Minibinder mutations against a mycobacterial NAD-binding domain

The target is the NAD-binding domain of a 6-phosphogluconate dehydrogenase family protein from Mycobacteriales. Its site is a largely hydrophobic surface made of β-strand and the neighboring helices and loops, with charged residues around it.

Target sequence: MCVLGLGLIGGSIMRATAAAGREVFGYNRSVEGAHGARTEGFDASTDLSATLNRAADIEALIVLAVPMPALPNMLAHIRESAPTVR

Starting minibinder, 93 residues: SSPSLAIIIIVPEDEEEEVVRLLEANPDLVVERTDDGNIVVRFRGGDGVEIHVLKVTPETRRDIVRRIAQPPGFSPREMREFERLIREIFARQ

Backbone model:
């Protein structure tokens, strides 16, 4: 599972997925949010392109838990990282 | 076959209308409402990728987290089942 946005909802999803013994990694735009998750022992990054490439490589479920203003940019990045295959 | 993405957008209930307007304004997206009133988004010209919009309250967040954590991995069918389960939580309150 790949969680984009590690606020209240995204952080809870990441913690529960890890507690269930499933692979999870996350992205947060802010260093503070990513660092907070890392201090709890979770795999979190501020590098969106690397995170999306990893999700595509393993066919991870992507969960967007980002603030509404961030959605258009996030979806554009997702489209670029997972080109359509015919 | 190629890798596929399974995508869920988690939206606070009080932001749903604004999120839908943002998505509908994007020329690269196709936004559909299902018979159940749910929102499904697709990339225009893309194949097989469905983006499910799930609205949540603070009360339903715990239940979503529990249901997402259930094994095994997620297929497209399993994503639709998780969406249905989340809708049941909303229907109960």
């Amino acid at each position: 599972m790949c969680v984009l946005g590690l606020g209240l909802i995204g952080g809870s999803i990441m913690r529960a997925t890890a507690a269930a013994g499933r692979e999870v990694f996350g992205y947060n735009r802010s260093v503070e949010g990513a660092h907070g998750a890392r201090t709890e022992g979770f795999d979190a990054s501020t590098d969106l392109s690397a995170t999306l490439n990893r999700a595509a490589d393993i066919e991870a479920l992507i969960v967007l838990a980002v603030p509404m203003p961030a959605l258009p940019n996030m979806l554009a990045h997702i489209r670029e990282s997972a080109p359509t295959v015919r | 076959s190629s890798p596929s993405l399974a995508i869920i957008i988690i939206v606070p209930e009080d932001e749903e209308e604004e999120v839908v307007r943002l998505l509908e304004a994007n020329p690269d997206l196709v936004v559909e409402r299902t018979d159940d009133g749910n929102i499904v988004v697709r990339f225009r010209g893309g194949d097989g990728v469905e983006i499910h919009v799930l609205k949540v309250t603070p009360e339903t967040r715990r239940d979503i987290v529990r249901r997402i954590a259930q094994p095994p991995g997620f297929s497209p069918r399993e994503m639709r089942e998780f969406e249905r389960l989340i809708r049941e939580i909303f229907a109960r309150q």

All structures and binding outcomes here come from computation, not experiment.

At the start, the binder's first strand pairs with the target's through backbone hydrogen bonds to target I62 and L64. Its first helix lies against target M68 and L71, while binder D28, F43 and R44 gather around target R79. Each design mutates the reference, meaning the best design so far, and is compared with it. All mutations are in the binder.

1. F43Q+A69K is predicted to bind far worse than the starting design. F43, in the third strand, rests on target I78 and R79, whereas A69, in the second helix, has no steady contact. Polar glutamine may be a poor substitute for a ring on that surface, but the complex cannot be placed reliably and the two mutations cannot be separated.

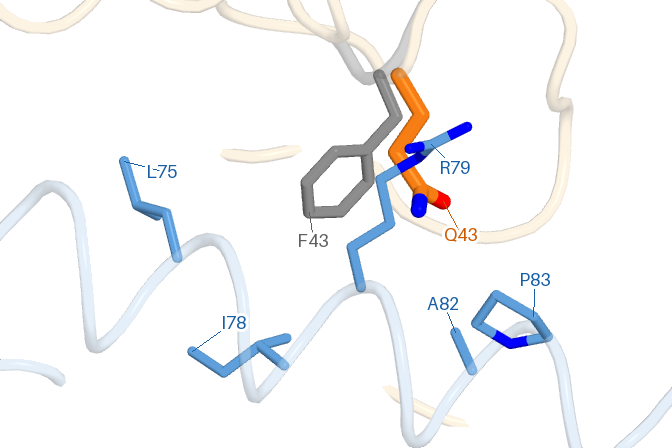
F43Q near target L75, I78 and R79, with the old side chain gray, the new one orange and target residues blue. Only one of the repeated predictions is pictured each time, with dashes for its possible hydrogen bonds; only those that persist from model to model count as bonds in the text.

2. A6I+L23V is also predicted to bind far worse, and has no dependable binding mode. A6 hydrogen-bonds to target I62 through its backbone, which isoleucine could also do, and L23 in the first helix only grazes target L75. These contacts do not explain the loss.

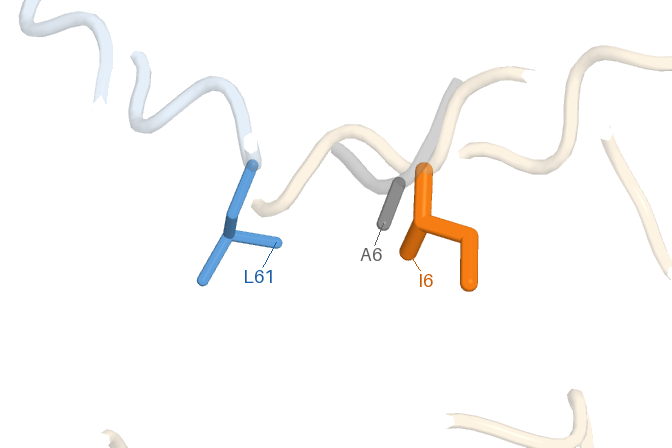
A6I beside target L61.

3. S4R+G46E is predicted to bind worse. Both are loop positions. Residue 4 trades a faint contact with target E59 for faint ones with target V85 and R86, and E46 just reaches target A82. Neither new charge finds a steady partner.

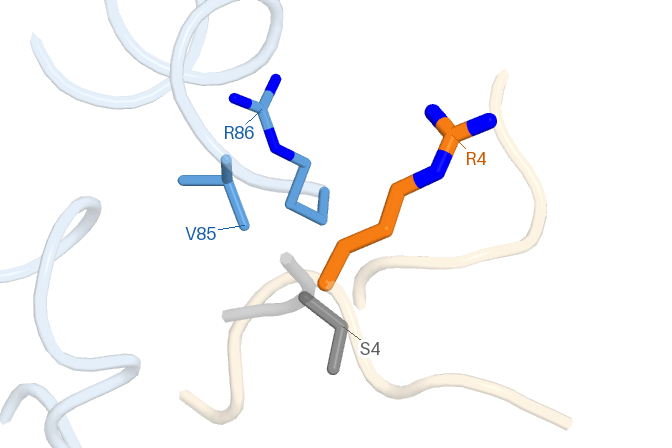
S4R with target V85 and R86.

4. S2P+S4D+I7V+L85A is predicted to bind better and becomes the reference. In the first strand, I7 contacts only target I62, while the smaller valine meets target I62, L64 and I78, perhaps because it lets the strand settle closer. D4 now rests on target P83, P2 gives up a marginal contact with target E59, and position 85 stays clear of the target. The gain belongs to the set.

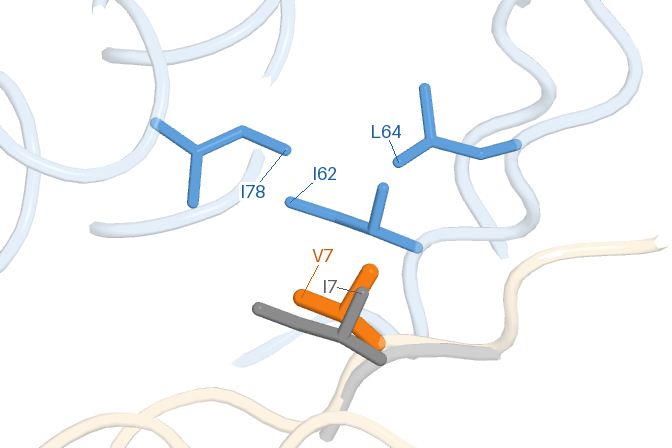
I7V among target I62, L64 and I78.

5. With D28F+F43H, the binder is predicted to bind far worse. The mutations remove the salt bridge from loop residue D28 to target R79 and put a smaller, more polar ring where F43 covers target L75, I78 and R79. No reliable complex emerges to show which matters more.

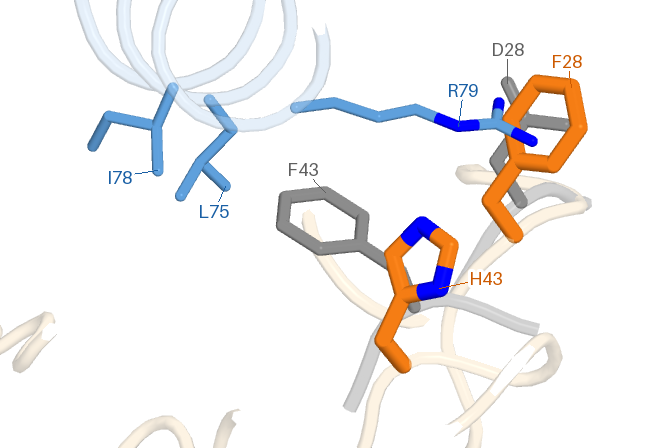
F43H and D28F laid onto the earlier design's pose, by target L75, I78 and R79.

6. I9V+L29G+I68L+P71G is predicted to bind far worse, again with an uncertain placement. In the reference, binder I9 sits on target L64 and L71, I68 meets target I13, L29 brushes target L75, and P71 has no steady contact. Trimming I9 may weaken packing, and two new glycines could loosen the binder's own fold.

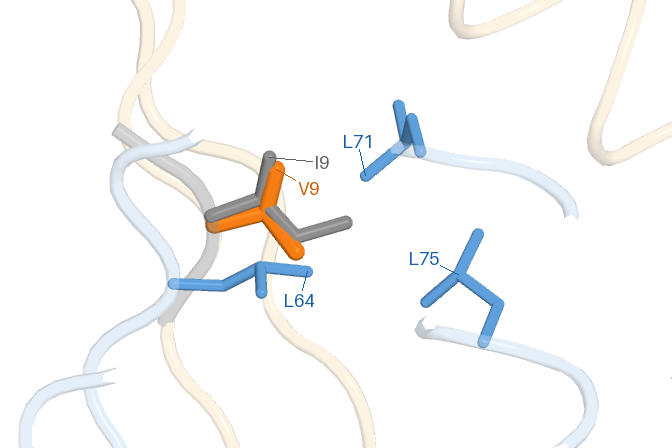
I9V with target L64, L71 and L75.

7. A6R+I89G is predicted to bind better and is carried forward. R6 keeps the backbone pairing with target I62, and residue 89, in the third helix, goes from no steady contact to a slight one with target S12. The contacts offer no clear reason for the gain, though position 6 evidently has room for a long side chain.

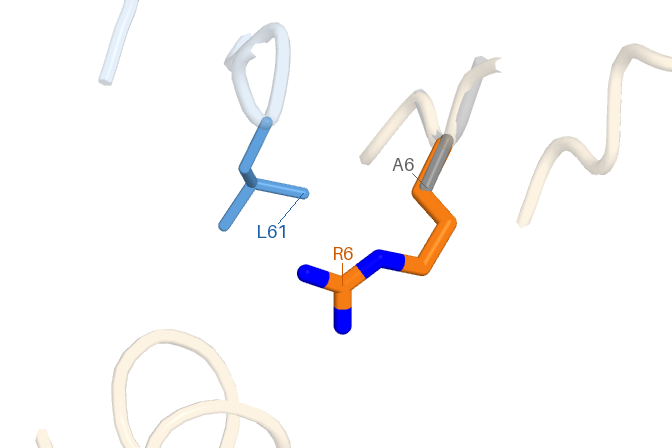
A6R beside target L61.

8. I8V+F82R is predicted to bind better still, making it the new reference. V8 loses the packing of I8 against target L61 but retains the backbone hydrogen bonds to target I62 and L64. R82, in the third helix, drops phenylalanine's faint contact with target I13. Neither residue gains a contact, so any benefit is probably indirect.

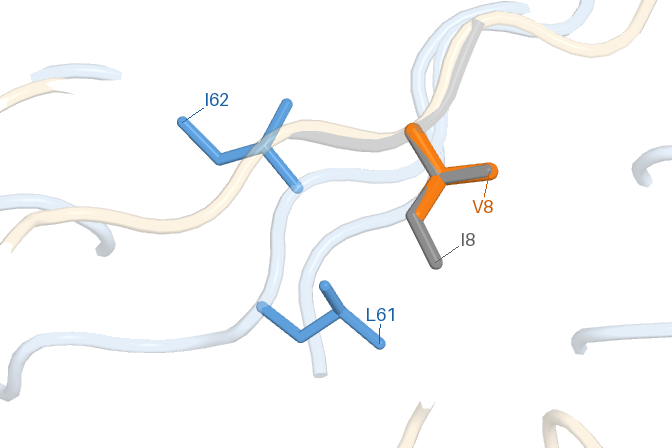
I8V next to target L61 and I62.

9. L5E+I10M+F43Y+A69P is predicted to bind far worse, leaving no trustworthy model of the complex. All four positions contact the target in the reference: L5 on E59 and I62, I10 on I9, I13 and V63 through A65, F43 on L75, I78 and R79, and A69 on A16, T17 and R22. An acid near target E59 and a proline in the second helix are both plausible liabilities, as is reshaping I10 or F43.

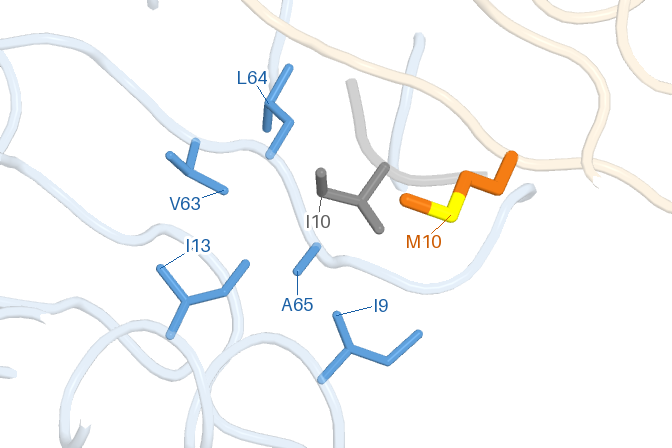
I10M laid onto the earlier design's pose, among target I9, I13, V63, L64 and A65.

10. D28L+L29P+V49E+V56T is likewise predicted to bind far worse and cannot be positioned with confidence. Apart from the D28 salt bridge, the original residues only graze the target, at L75, A82 and I9 respectively. Proline in the second strand and polar residues in the fourth may disturb the binder's sheet.

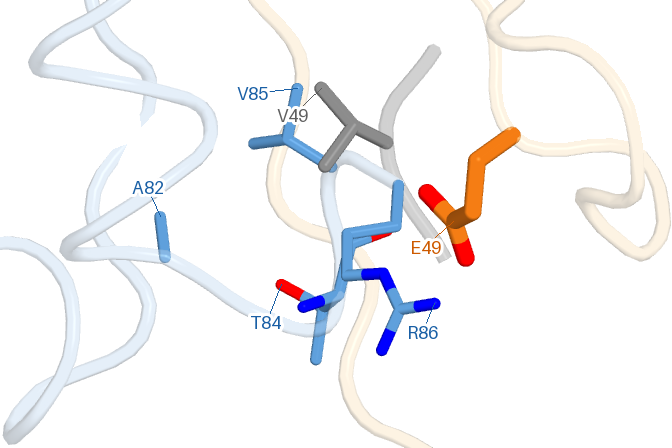
V49E near target A82, T84, V85 and R86.

11. V8S+I10L+I51Y+V65Q is predicted to bind far worse, with no settled pose. V8 and I10 pair with the target's strand, I51 lightly touches target L75, and V65 lies on target S12 and I13. Serine and leucine lack the β-branching that favors a strand, and glutamine brings polarity to target I13. Any of these could contribute.

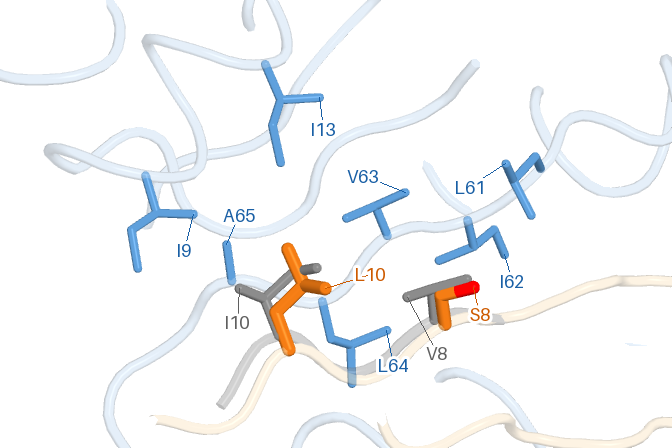
I10L and V8S alongside target I9, I13 and L61 through A65.

12. V56A+P71L is predicted to bind worse. Position 56 still skims target I9, but leucine loses the contact that loop residue P71 makes with target R22. Binder V65 also leaves target S12 and I13, and I10 leaves target A65. New contacts, including a salt bridge from binder R82 to target E59, apparently do not compensate.

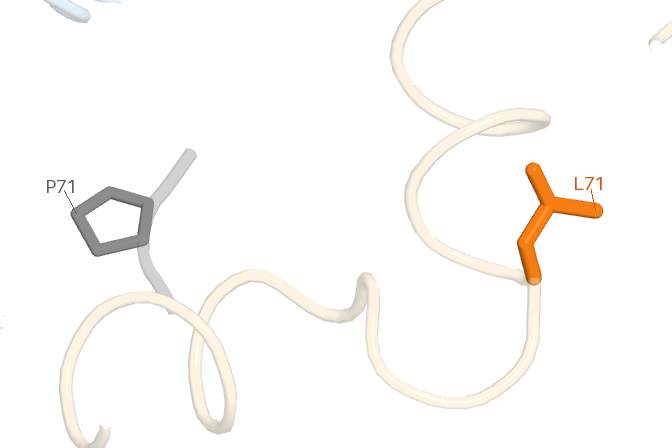
P71L, with the old binder laid onto the new pose and no target residue close enough to draw.

13. L5W+I68K is predicted to bind worse. Tryptophan reaches well beyond leucine's partners, to target A55, I78 and A82 among others, and hydrogen-bonds to the backbone of target A60. Lysine, however, exchanges I68's contacts with target M1, I13 and R22 for one with target L8. The binder shifts, separating I10 from target I9 and V65 from target S12 and I13, so the local gain seems to come with losses across the site.

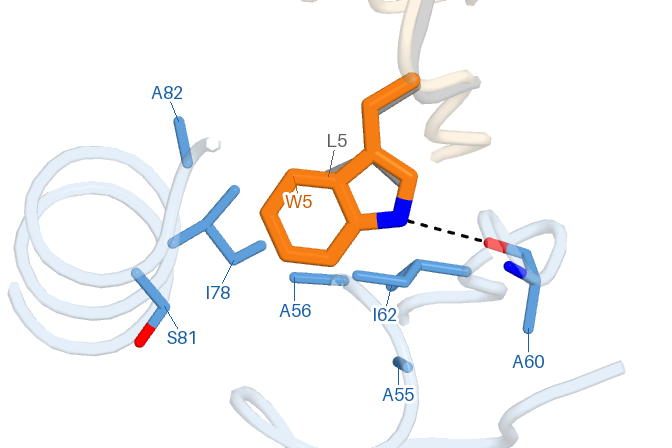
L5W amid target A55, A56, A60, I62, I78, S81 and A82.

14. I9V+L22W+D28W+V49F is predicted to bind far worse. V9 no longer reaches target L75, and W22, in the first helix, keeps target P72 but loses M68. W28 replaces the salt bridge with packing on target L75, A76 and R79, and F49 finds target I78. Meanwhile binder L5 and V7 lose contacts with the target's strand, and R44 loses its backbone hydrogen bond to target R79. The added bulk may prevent close seating.

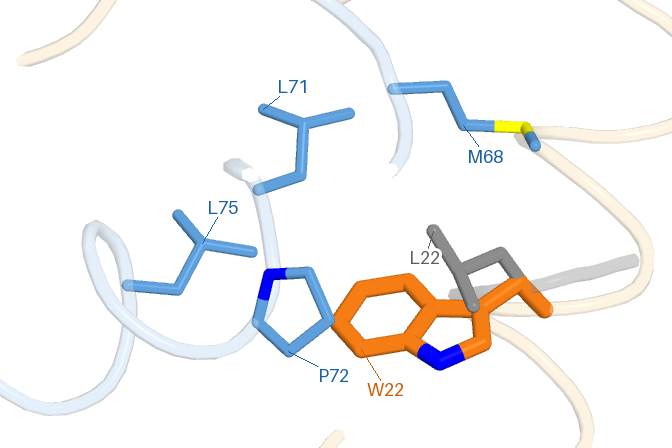
L22W with target M68, L71, P72 and L75.

15. L5F+N26D+R44E+A69L is predicted to bind worse. F5 spreads onto target A55, A56, I78 and A82, while L69 retains packing on target R22 but loses that hydrogen bond and target A16 and T17. E44 preserves the backbone bond to target R79, and D26 loses a faint contact with target P72. The binder shifts, and I10 and V65 lose the same contacts as in design 13, suggesting that a ring at position 5 may displace it.

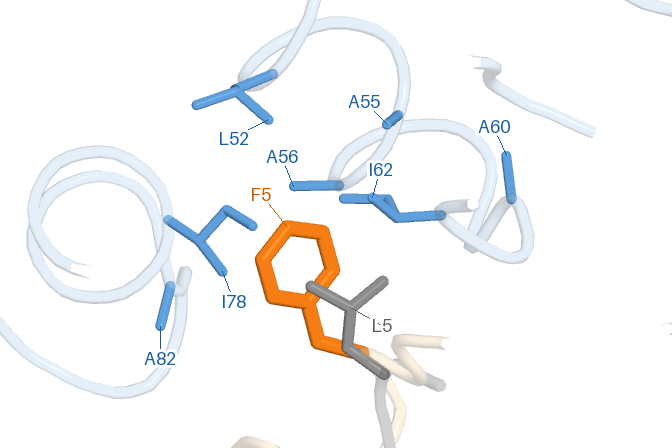
L5F surrounded by target A55, A56, I62, I78 and A82.

16. L29M+F74L is predicted to bind about as well as the reference, which stays in place. Methionine firms up a marginal contact with target L75, while leucine in the loop loses F74's contact with target L61. The two effects may cancel, or both may be minor.

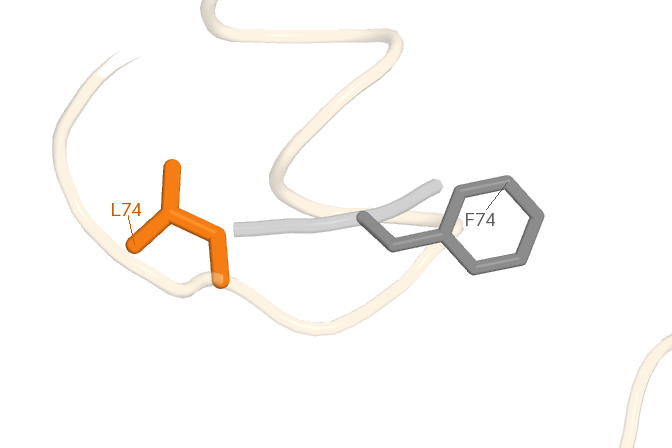
F74L, with the old binder laid onto the new pose and no target residue near enough to show.

17. I10V+V19A+L23Y+F43L is predicted to bind far worse. V10 keeps its backbone bond but packs only against target I9. A19 loses target L71, and L43 loses target L75 and I78. Y23 picks up target L71 and a few contacts form elsewhere, but shrinking three hydrophobic side chains probably leaves too much surface uncovered.

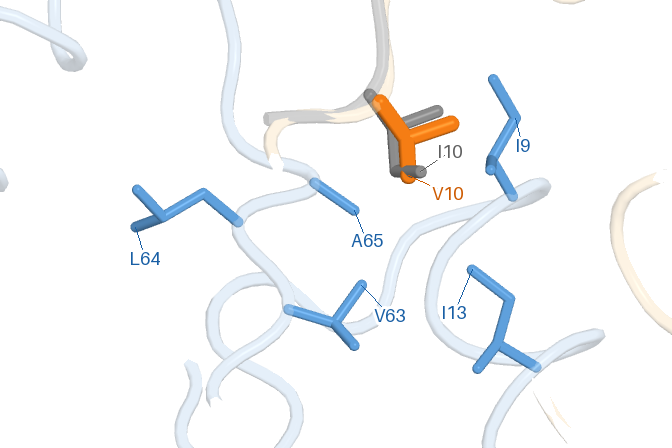
I10V among target I9, I13, V63, L64 and A65.

18. E15Q+D28A leaves predicted binding essentially unchanged and is not adopted. Position 15 grazes target M68 either way, and A28 makes only slight contact with target R79. The salt bridge thus appears dispensable, so the predicted losses in designs 5, 10 and 14 more likely reflect bulk at position 28 or the accompanying mutations.

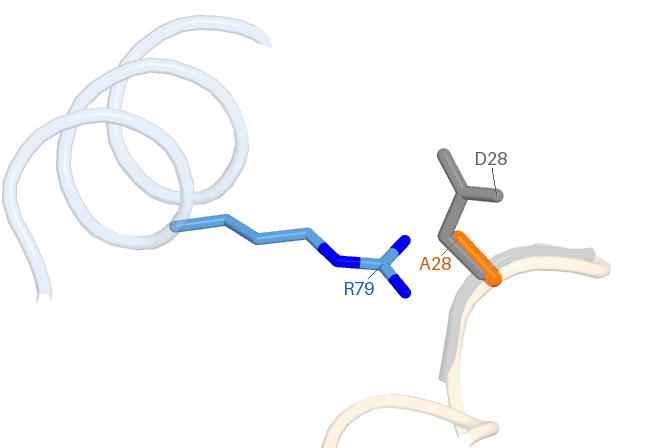
D28A beside target R79.

The best overall is design 8, which carries S2P+S4D+A6R+I7V+I8V+F82R+L85A+I89G. It is predicted to bind far better than the start, and its interface is modelled with confidence.

Final sequence: SPPDLRVVIIVPEDEEEEVVRLLEANPDLVVERTDDGNIVVRFRGGDGVEIHVLKVTPETRRDIVRRIAQPPGFSPREMRERERAIREGFARQ

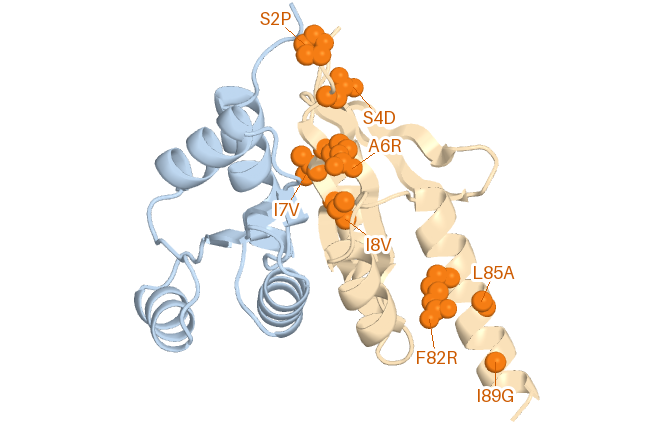
The final complex, with the target pale blue, the binder pale orange and side chains that differ from the start as orange spheres.

For this target, the predictions favor a binder strand that pairs with target I62 and L64 and carries closely fitting aliphatic side chains: leucine at 5, valine at 7 and 8, and isoleucine at 9 and 10. Position 6 bonds through its backbone and accepts arginine. On one side, binder F43 covers target L75, I78 and R79, and V19 and L22 meet target M68. On the other, hydrophobic V65 and I68 and small A69 follow the target helix from S12 to T17, with P71 against target R22. Binder positions 28 and 74 look more forgiving, at least of smaller residues.

The predictions argue against replacing I10 or F43, shortening I9, adding bulk at 5, 28 or 69, and putting polar residues or proline into the packed surface. Since every design combines mutations, these are trends and not isolated effects. Together they favor keeping both sides of the interface seated over adding contacts at any one spot.